The target is diadenosine tetraphosphate (Ap4A) hydrolase from Actinoplanes.

Target sequence: MRADGAGDDGCRWCGDRRDETEFGLRVWSGRVTDTYVPRRSFVRGYAIVVWRGRHVVEPIDLSPVESDLYHREVLTVARAIRDCFRPAKLNYLTLGDRRSHLHTHVAARYPDDVGGSGPLPAGEPPVLAEETWRADAAAVKILLS

Starting minibinder: SDSDLSARVAKGLKERFKETKDNLTIEKIERVTREVEKLKKKAPGDSAVQALLEEILKMLKEFKEELEQ

This is the structural model for those sequences.
Amino acid sequence: MRADGAGDDGCRWCGDRRDETEFGLRVWSGRVTDTYVPRRSFVRGYAIVVWRGRHVVEPIDLSPVESDLYHREVLTVARAIRDCFRPAKLNYLTLGDRRSHLHTHVAARYPDDVGGSGPLPAGEPPVLAEETWRADAAAVKILLS
Amino acid sequence: SDSDLSARVAKGLKERFKETKDNLTIEKIERVTREVEKLKKKAPGDSAVQALLEEILKMLKEFKEELEQ
């Protein structure tokens, strides 16, 4: 657990909550999370739900109230993605091996997507066409408004 | 295909607003209208997506008029 350090100075997501960064577009500020649609994705219909506030690494380090709110907000984002993109399935991933600040990926899955019958690939996803990325982010933002 | 998925996204927006109509306020409709207008400016010009976003704007205007009665 050494990738992004600890605290505000070493963890980008502790402090940087701009609406647009080189990473992605913020589409929702919930009670306890900020949701971003990243510039890079293997699929359309992908968002990252990022815990807001103090640096928390493990979901078990949230209080019960924080944990309930966090999970509810992940599901709120997931419903927006399902309603917009009408995928065959959703994937929910809370990992943290590269960035330790608590976050959950929500990804639409389609029968013929690059993951096939398994998970989406490891590694760096490709850059979405800019107009597609901005339109998808706006659509998700609108549904979460 | 990407164009099929883009059209499905616009349809999903329209259906979601119809389903949540009772929870809409004037302020929320105005905010969402501004976001849809931004999306129209950034979408490809003469596309099925443009037409569908215009339908969404018309529906939002109708909802606003109902609430103002």
């Amino acid at each position: 657990m050494r990738a992004d350090g600890a605290g505000d100075d070493g963890c980008r997501w502790c402090g940087d909550r701009r609406d647009e960064t080189e990473f992605g577009l913020r589409v929702w500020s919930g009670r306890v999370t900020d949701t971003y649609v990243p510039r890079r994705s293997f699929v359309r219909g992908y968002a990252i739900v990022v815990w807001r506030g103090r640096h928390v690494v493990e979901p078990i380090d949230l209080s019960p109230v924080e944990s309930d709110l966090y999970h509810r907000e992940v599901l709120t984002v997931a419903r927006a993605i399902r309603d917009c993109f009408r995928p065959a399935k959703l994937n929910y991933l809370t990992l943290g091996d590269r960035r330790s600040h608590l976050h959950t990926h929500v990804a639409a899955r389609y029968p013929d997507d690059v993951g096939g019958s398994g998970p989406l690939p490891a590694g760096e996803p490709p850059v979405l066409a800019e107009e597609t990325w901005r339109a998808d982010a706006a659509a998700v933002k609108i549904l979460l408004s | 295909s990407d164009s099929d998925l883009s059209a499905r996204v616009a349809k999903g927006l329209k259906e979601r607003f119809k389903e949540t109509k009772d929870n809409l306020t004037i302020e929320k409709i105005e905010r969402v209208t501004r976001e849809v207008e931004k999306l129209k400016k950034k979408a490809p010009g003469d596309s099925a997506v443009q037409a569908l976003l215009e339908e969404i704007l018309k529906m939002l205007k109708e909802f606003k008029e109902e609430l103002e009665q």

Every structure and every effect on binding described here comes from computation rather than experiment.

## Mutant 1

We begin with Leu13Ala/Phe17Tyr in the binder's first helix, together with Lys42Leu in its second. The mutant comes out behind the starting design in the prediction. Neither has a reliable placement on the target, so there are no contacts to explain the difference. The starting design remains the parent sequence.

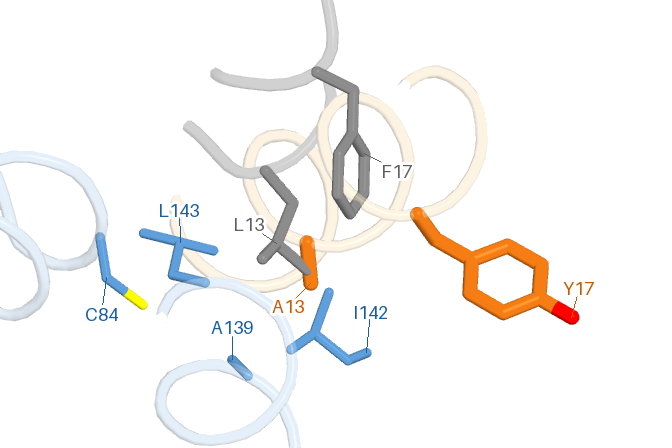
Leu13Ala and Phe17Tyr are shown with target Cys84, Ala139, Ile142 and Leu143, with old side chains in gray, new ones in orange and target residues in blue. Dashes in these pictures mark polar contacts in a single prediction; the text goes by what most predictions agree on, which may be fewer bonds.

## Mutant 2

Leu5Asp, early in the first helix, is computed to be unfavorable. It trades a hydrophobic side chain for a short acidic one, but with the binding mode still uncertain, we cannot say what either touches. We keep Leu5.

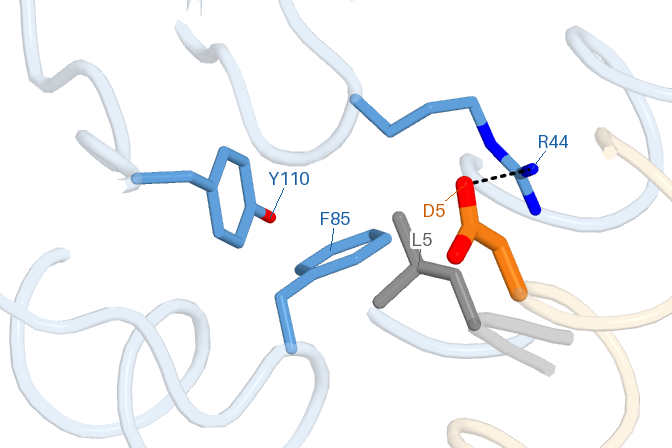
Leu5Asp is shown with target Arg44, Phe85 and Tyr110.

## Mutant 3

Leu13Arg also scores below the parent sequence. Again the model settles on no convincing complex. The first helix may need a hydrophobic residue here, which would fit the earlier alanine too, although that change had company.

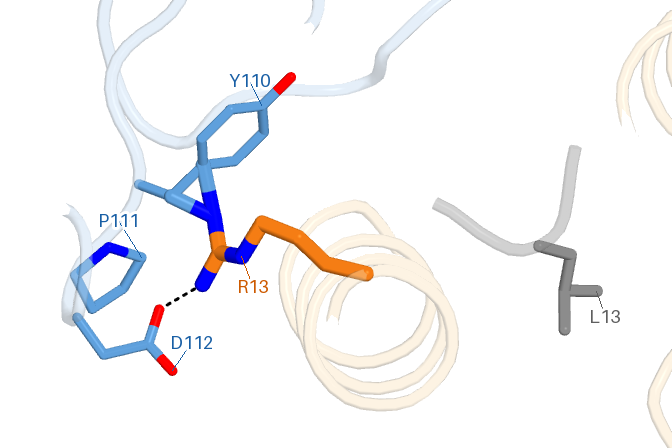
Leu13Arg is shown with target Tyr110, Pro111 and Asp112, with the old binder superimposed on the new pose.

## Mutant 4

With Asp2Glu/Leu5Arg/Gly12Arg, the modelled interaction gets weaker. These changes lengthen an acid and add positive charge along the first helix. The binder still has no dependable position, so the cause stays open, and we carry none of them forward.

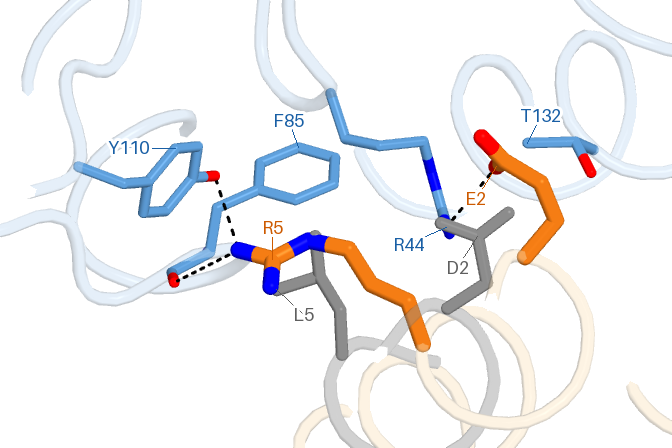
Leu5Arg and Asp2Glu are shown with target Arg44, Phe85, Tyr110 and Thr132.

## Mutant 5

Arg16Lys/Lys42Leu comes out ahead in the prediction, and now we have a confident complex to look at. On the binder's first helix, Lys16 forms a salt bridge with target Asp83 and rests against Leu143. On the second, Leu42 packs against target Arg134 and Ala135.

Both make chemical sense. Lysine offers a charged tip to the acid and a hydrocarbon stem to the leucine, while Leu42 avoids putting a positive charge beside an arginine. We cannot divide the credit, and Lys42Leu did not rescue mutant 1. The pair becomes the parent sequence.

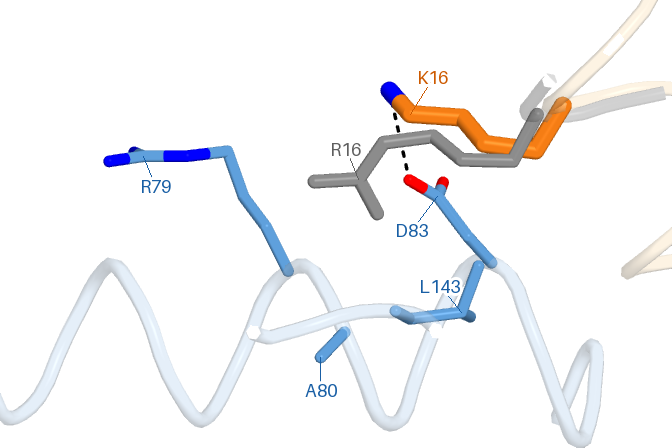
Arg16Lys is shown with target Arg79, Ala80, Asp83 and Leu143.

## Mutant 6

Asp2Glu/Val9Ile/Val32Glu scores far below the parent sequence, and the confident placement disappears. Consider what the binder's original residues do. Asp2 holds Arg44, in a target loop, through a salt bridge and a backbone hydrogen bond. Val9 sits against target Cys84 and Phe85, and Val32, on the second helix, grazes Ile142 and Ser145. Even small extensions might upset such a fit, as might the new charge. We discard all three changes.

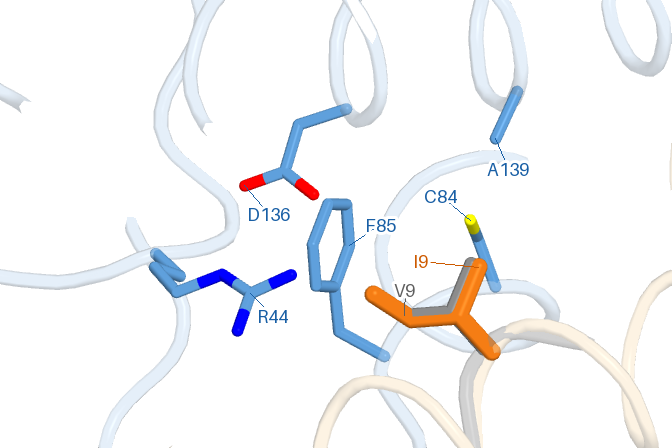
Val9Ile is shown with target Arg44, Cys84, Phe85, Asp136 and Ala139.

## Mutant 7

Leu5Met alone is computed to be favorable. Binder Leu5 lies against target Arg44, Phe85 and Tyr110; in this model, methionine retains Arg44 and Tyr110. The contacts therefore do not explain the gain, though a flexible, unbranched hydrophobic chain may settle more comfortably among these large neighbors. Met5 joins the parent sequence.

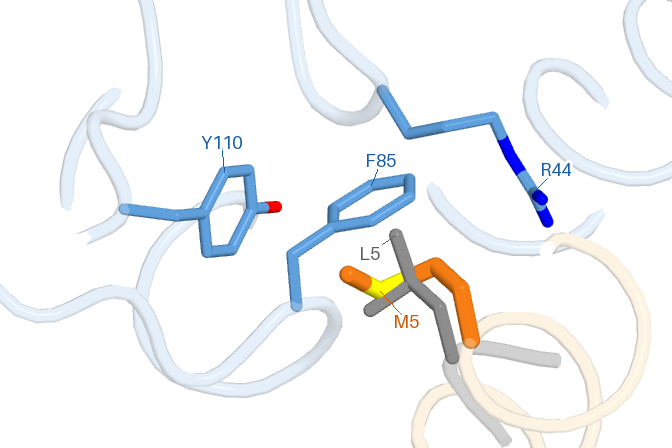
Leu5Met is shown with target Arg44, Phe85 and Tyr110.

## Mutant 8

Met5Ser/Lys16Trp makes the modelled interaction much weaker, leaving no trustworthy binding mode. Serine is probably too small to replace methionine against target Arg44 and Tyr110, and tryptophan cannot reproduce the lysine's salt bridge to Asp83. Either loss could matter, and both changes are dropped.

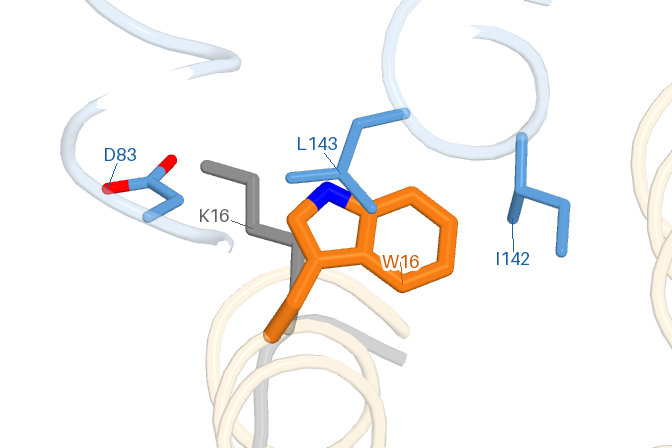
Lys16Trp is shown with target Asp83, Ile142 and Leu143.

## Mutant 9

Asp2Glu/Val9Tyr/Phe17Tyr, all on the first helix, falls far behind in the prediction. The binder again loses its defined position. In the parent sequence, Asp2 pairs with target Arg44, Val9 meets Cys84 and Phe85, and Phe17 leans on Ile142. Crowding at position 9 is plausible, but so is a cost from the longer acid or from a hydroxyl beside Ile142.

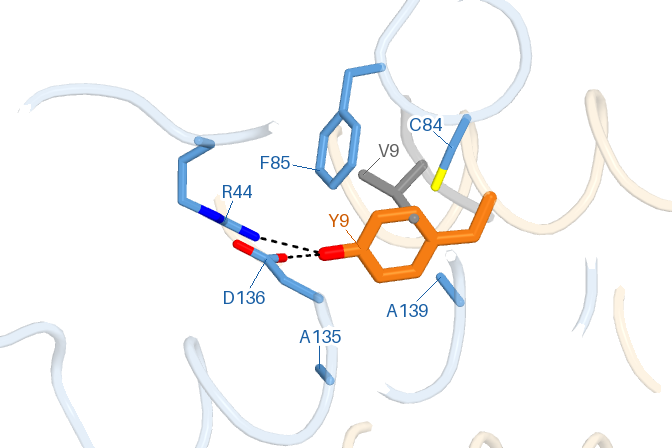
Val9Tyr is shown with target Arg44, Cys84, Phe85, Ala135, Asp136 and Ala139.

## Mutant 10

Gly12Asn/Lys38Ile/Glu65Arg, one change in each helix, scores above the parent sequence. Binder Gly12 only brushes target Asp83 and Cys84. Asparagine reaches farther, hydrogen bonding to the backbone of Cys84 and to Arg86. It also packs against Arg86, which binder Arg8 stops doing.

Positions 38 and 65 make no consistent target contact before or after. Asn12 is thus the most visible explanation, since its amide can both donate and accept hydrogen bonds, but it is not tested alone. We carry all three forward.

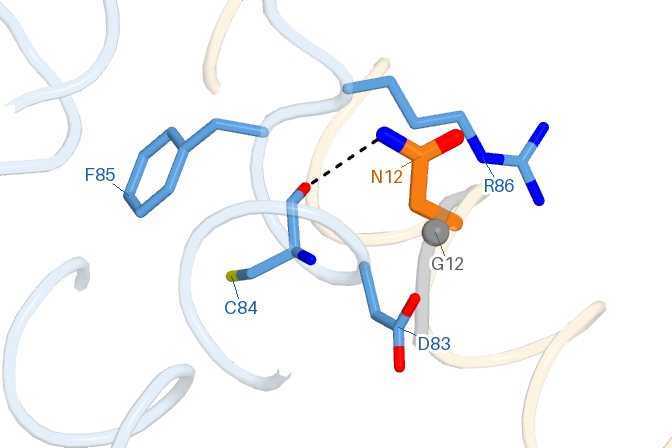
Gly12Asn is shown with target Asp83, Cys84, Phe85 and Arg86.

## Mutant 11

Val9Trp/Asn12Lys/Ala43Glu is computed to be strongly unfavorable. Yet binder Trp9 keeps target Cys84 and Phe85, adds Ala135 and Ala139, and hydrogen bonds to Asp136. Glu43, in the loop after the second helix, packs on Ala135, which alanine only skimmed.

Look at what is given up, though. Lys12 loses the asparagine's hydrogen bonds and takes over the salt bridge to target Asp83, while binder Lys16 shifts to the backbone of Leu143 and Ser145. Binder Leu39 also leaves Ala139. The new contacts apparently fail to repay this rearrangement, and the parent sequence stands.

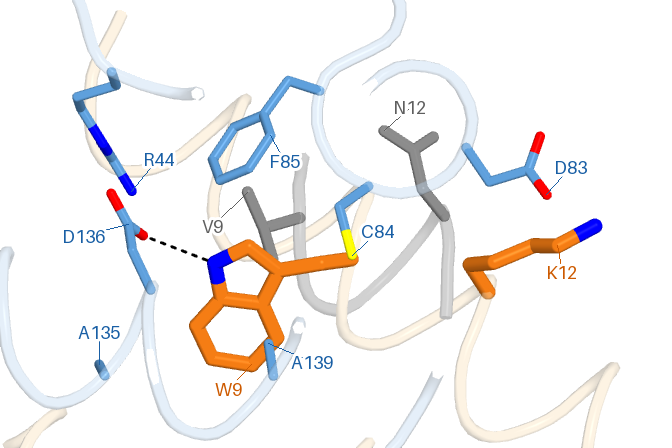
Val9Trp and Asn12Lys are shown with target Arg44, Asp83, Cys84, Phe85, Ala135, Asp136 and Ala139.

## Mutant 12

Leu42Met weakens the modelled interaction. Where leucine packs against target Arg134, methionine hardly reaches it. Binder Glu35 gains a salt bridge to target Lys141, but Val9 loses Cys84 and Leu39 loses Ala139. This end of the second helix may prefer a broader side chain, and we keep leucine.

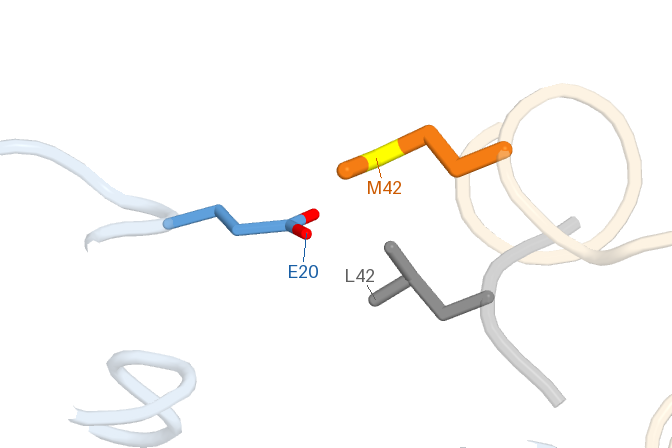
Leu42Met is shown with target Glu20, with the old binder superimposed on the new pose.

## Mutant 13

At the same position, Leu42Tyr comes out ahead in the prediction. Tyrosine extends the packing from target Arg134 to Glu131 and Ala135, and binder Ile38 now meets Ala138. The salt bridge from Glu35 to target Lys141 appears too, as it does with methionine. In exchange, binder Leu39 leaves Ala138 and Ala139, and Lys16 packs less against Asp83.

A broad ring with a polar tip seems well suited to this partly charged face of the target helix. Tyr42 enters the parent sequence.

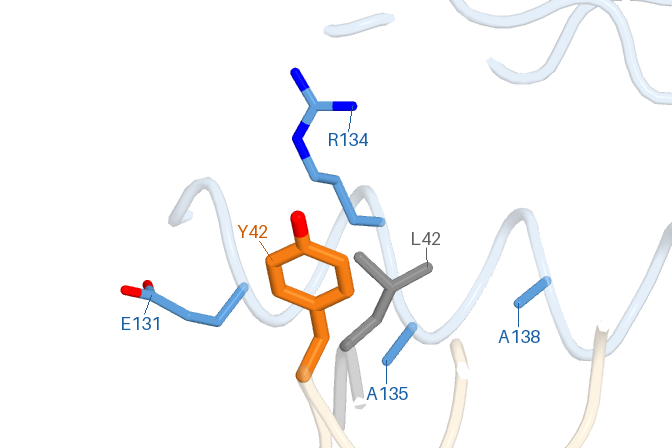
Leu42Tyr is shown with target Glu131, Arg134, Ala135 and Ala138.

## Mutant 14

Lys16Glu/Val32Gly scores below the parent sequence. Binder Glu16 still touches target Leu143, but the salt bridge to Asp83 gives way to two negative charges close together. Gly32 loses a faint contact with target Ser145 and may loosen the second helix. Repulsion is the likelier explanation, though not isolated, and neither change stays.

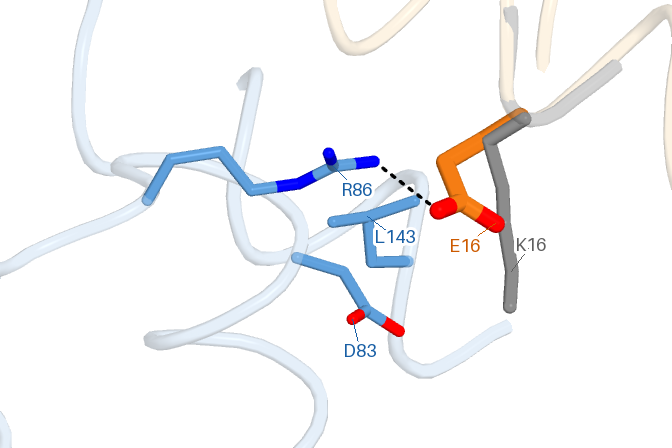
Lys16Glu is shown with target Asp83, Arg86 and Leu143.

## Mutant 15

For Val9Ile/Tyr42Leu/Pro44Lys, the modelled interaction gets much weaker. Binder Ile9 keeps target Phe85 but loses Cys84, and Leu42 gives up Glu131. Binder position 44, in a loop, has no lasting contact either way. Despite some packing gained elsewhere, binder Met5, Leu13 and Ile38 lose target Phe85, Ala139 and Ala138, respectively.

Undoing the tyrosine probably accounts for part of the drop. Notice also that every enlargement of Val9 has fared badly, although always alongside other changes.

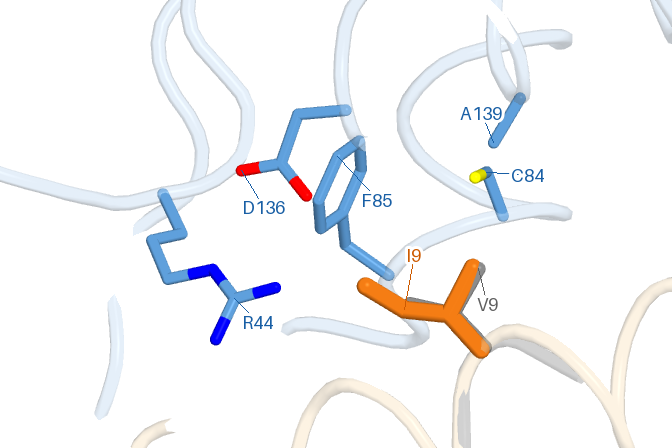
Val9Ile is shown with target Arg44, Cys84, Phe85, Asp136 and Ala139.

## Mutant 16

Ser6Asp/Val32Ile/Ala43Leu lands far behind the parent sequence in the prediction. Locally, each change looks attractive. Binder Asp6 turns a hydrogen bond to target Arg44 into a salt bridge, while Ile32 and Leu43 turn glancing contacts into packing on Ile142 and Ala135. However, binder Leu13 loses Ala139 and Tyr42 loses Ala135. Extra bulk at the edges may displace more useful contacts, so the parent sequence is unchanged.

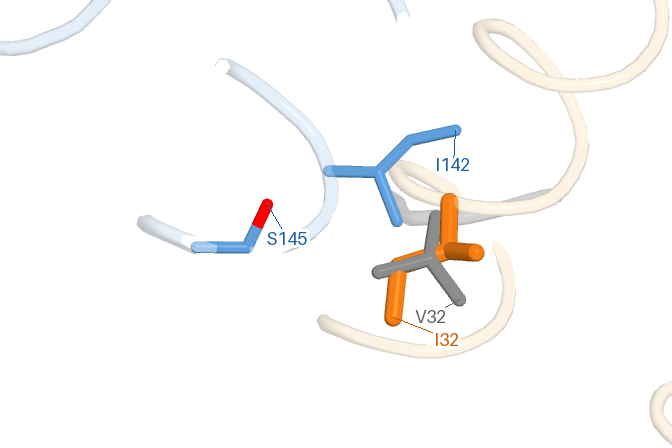
Val32Ile is shown with target Ile142 and Ser145.

## Mutant 17

Ser6Asp on its own is computed to be unfavorable. The salt bridge to target Arg44 again replaces serine's hydrogen bond, and binder Arg8 gains a hydrogen bond to the backbone of Arg86. But the new acid on the first helix also sits near target Asp136, and that repulsion may outweigh the gains. The drop is smaller than in mutant 16, suggesting that the other changes there carry a cost of their own. Ser6 stays.

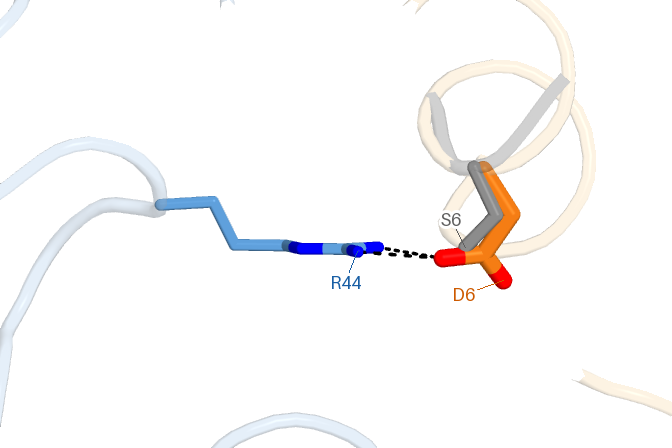
Ser6Asp is shown with target Arg44.

## What the predictions favor

The best design is mutant 13, which carries Leu5Met/Gly12Asn/Arg16Lys/Lys38Ile/Lys42Tyr/Glu65Arg. It scores far above the starting design, and its predicted interface is confident.

Final sequence: SDSDMSARVAKNLKEKFKETKDNLTIEKIERVTREVEILKKYAPGDSAVQALLEEILKMLKEFKRELEQ

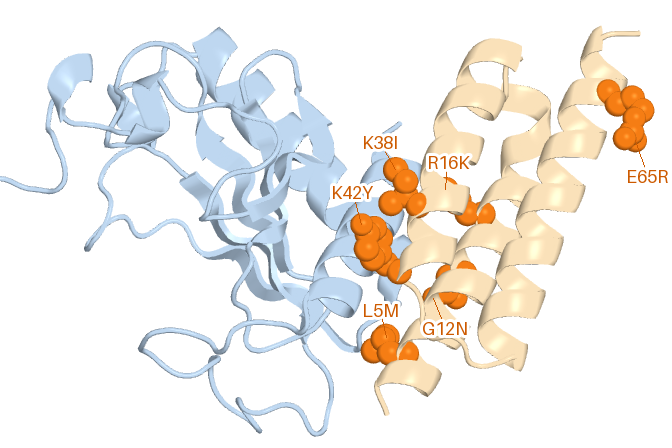
The whole final complex is shown with the target in pale blue, the binder in pale orange and side chains that differ from the start as orange spheres.

On the binder's first helix, the predictions favor Asp2 and a neutral Ser6 to engage target Arg44, with a flexible hydrophobic Met5 against Arg44, Phe85 and Tyr110. A compact Val9 fits against target Cys84 and Phe85, and Asn12 offers an amide to the Cys84 backbone. Hydrophobic Leu13 covers target Ala139, Ile142 and Leu143, Phe17 adds packing on Ile142, and position 16 supplies a lysine for Asp83.

On the second helix, they favor tyrosine at 42, spread across target Glu131, Arg134 and Ala135. Hydrophobic Ile38 and Leu39 cover target Ala138 and Ala135, Glu35 pairs with Lys141, and Lys28 hydrogen bonds to the backbone of Ser145.

They disfavor acids at binder positions 5 and 6, arginine at 13 and methionine at 42. With less certainty, because the changes come in groups, they also argue against an acid or tryptophan at 16 and extra bulk at 9, 32 or 43. For this target, an added contact appears worthwhile only if it suits the neighboring charges and preserves most of the existing fit.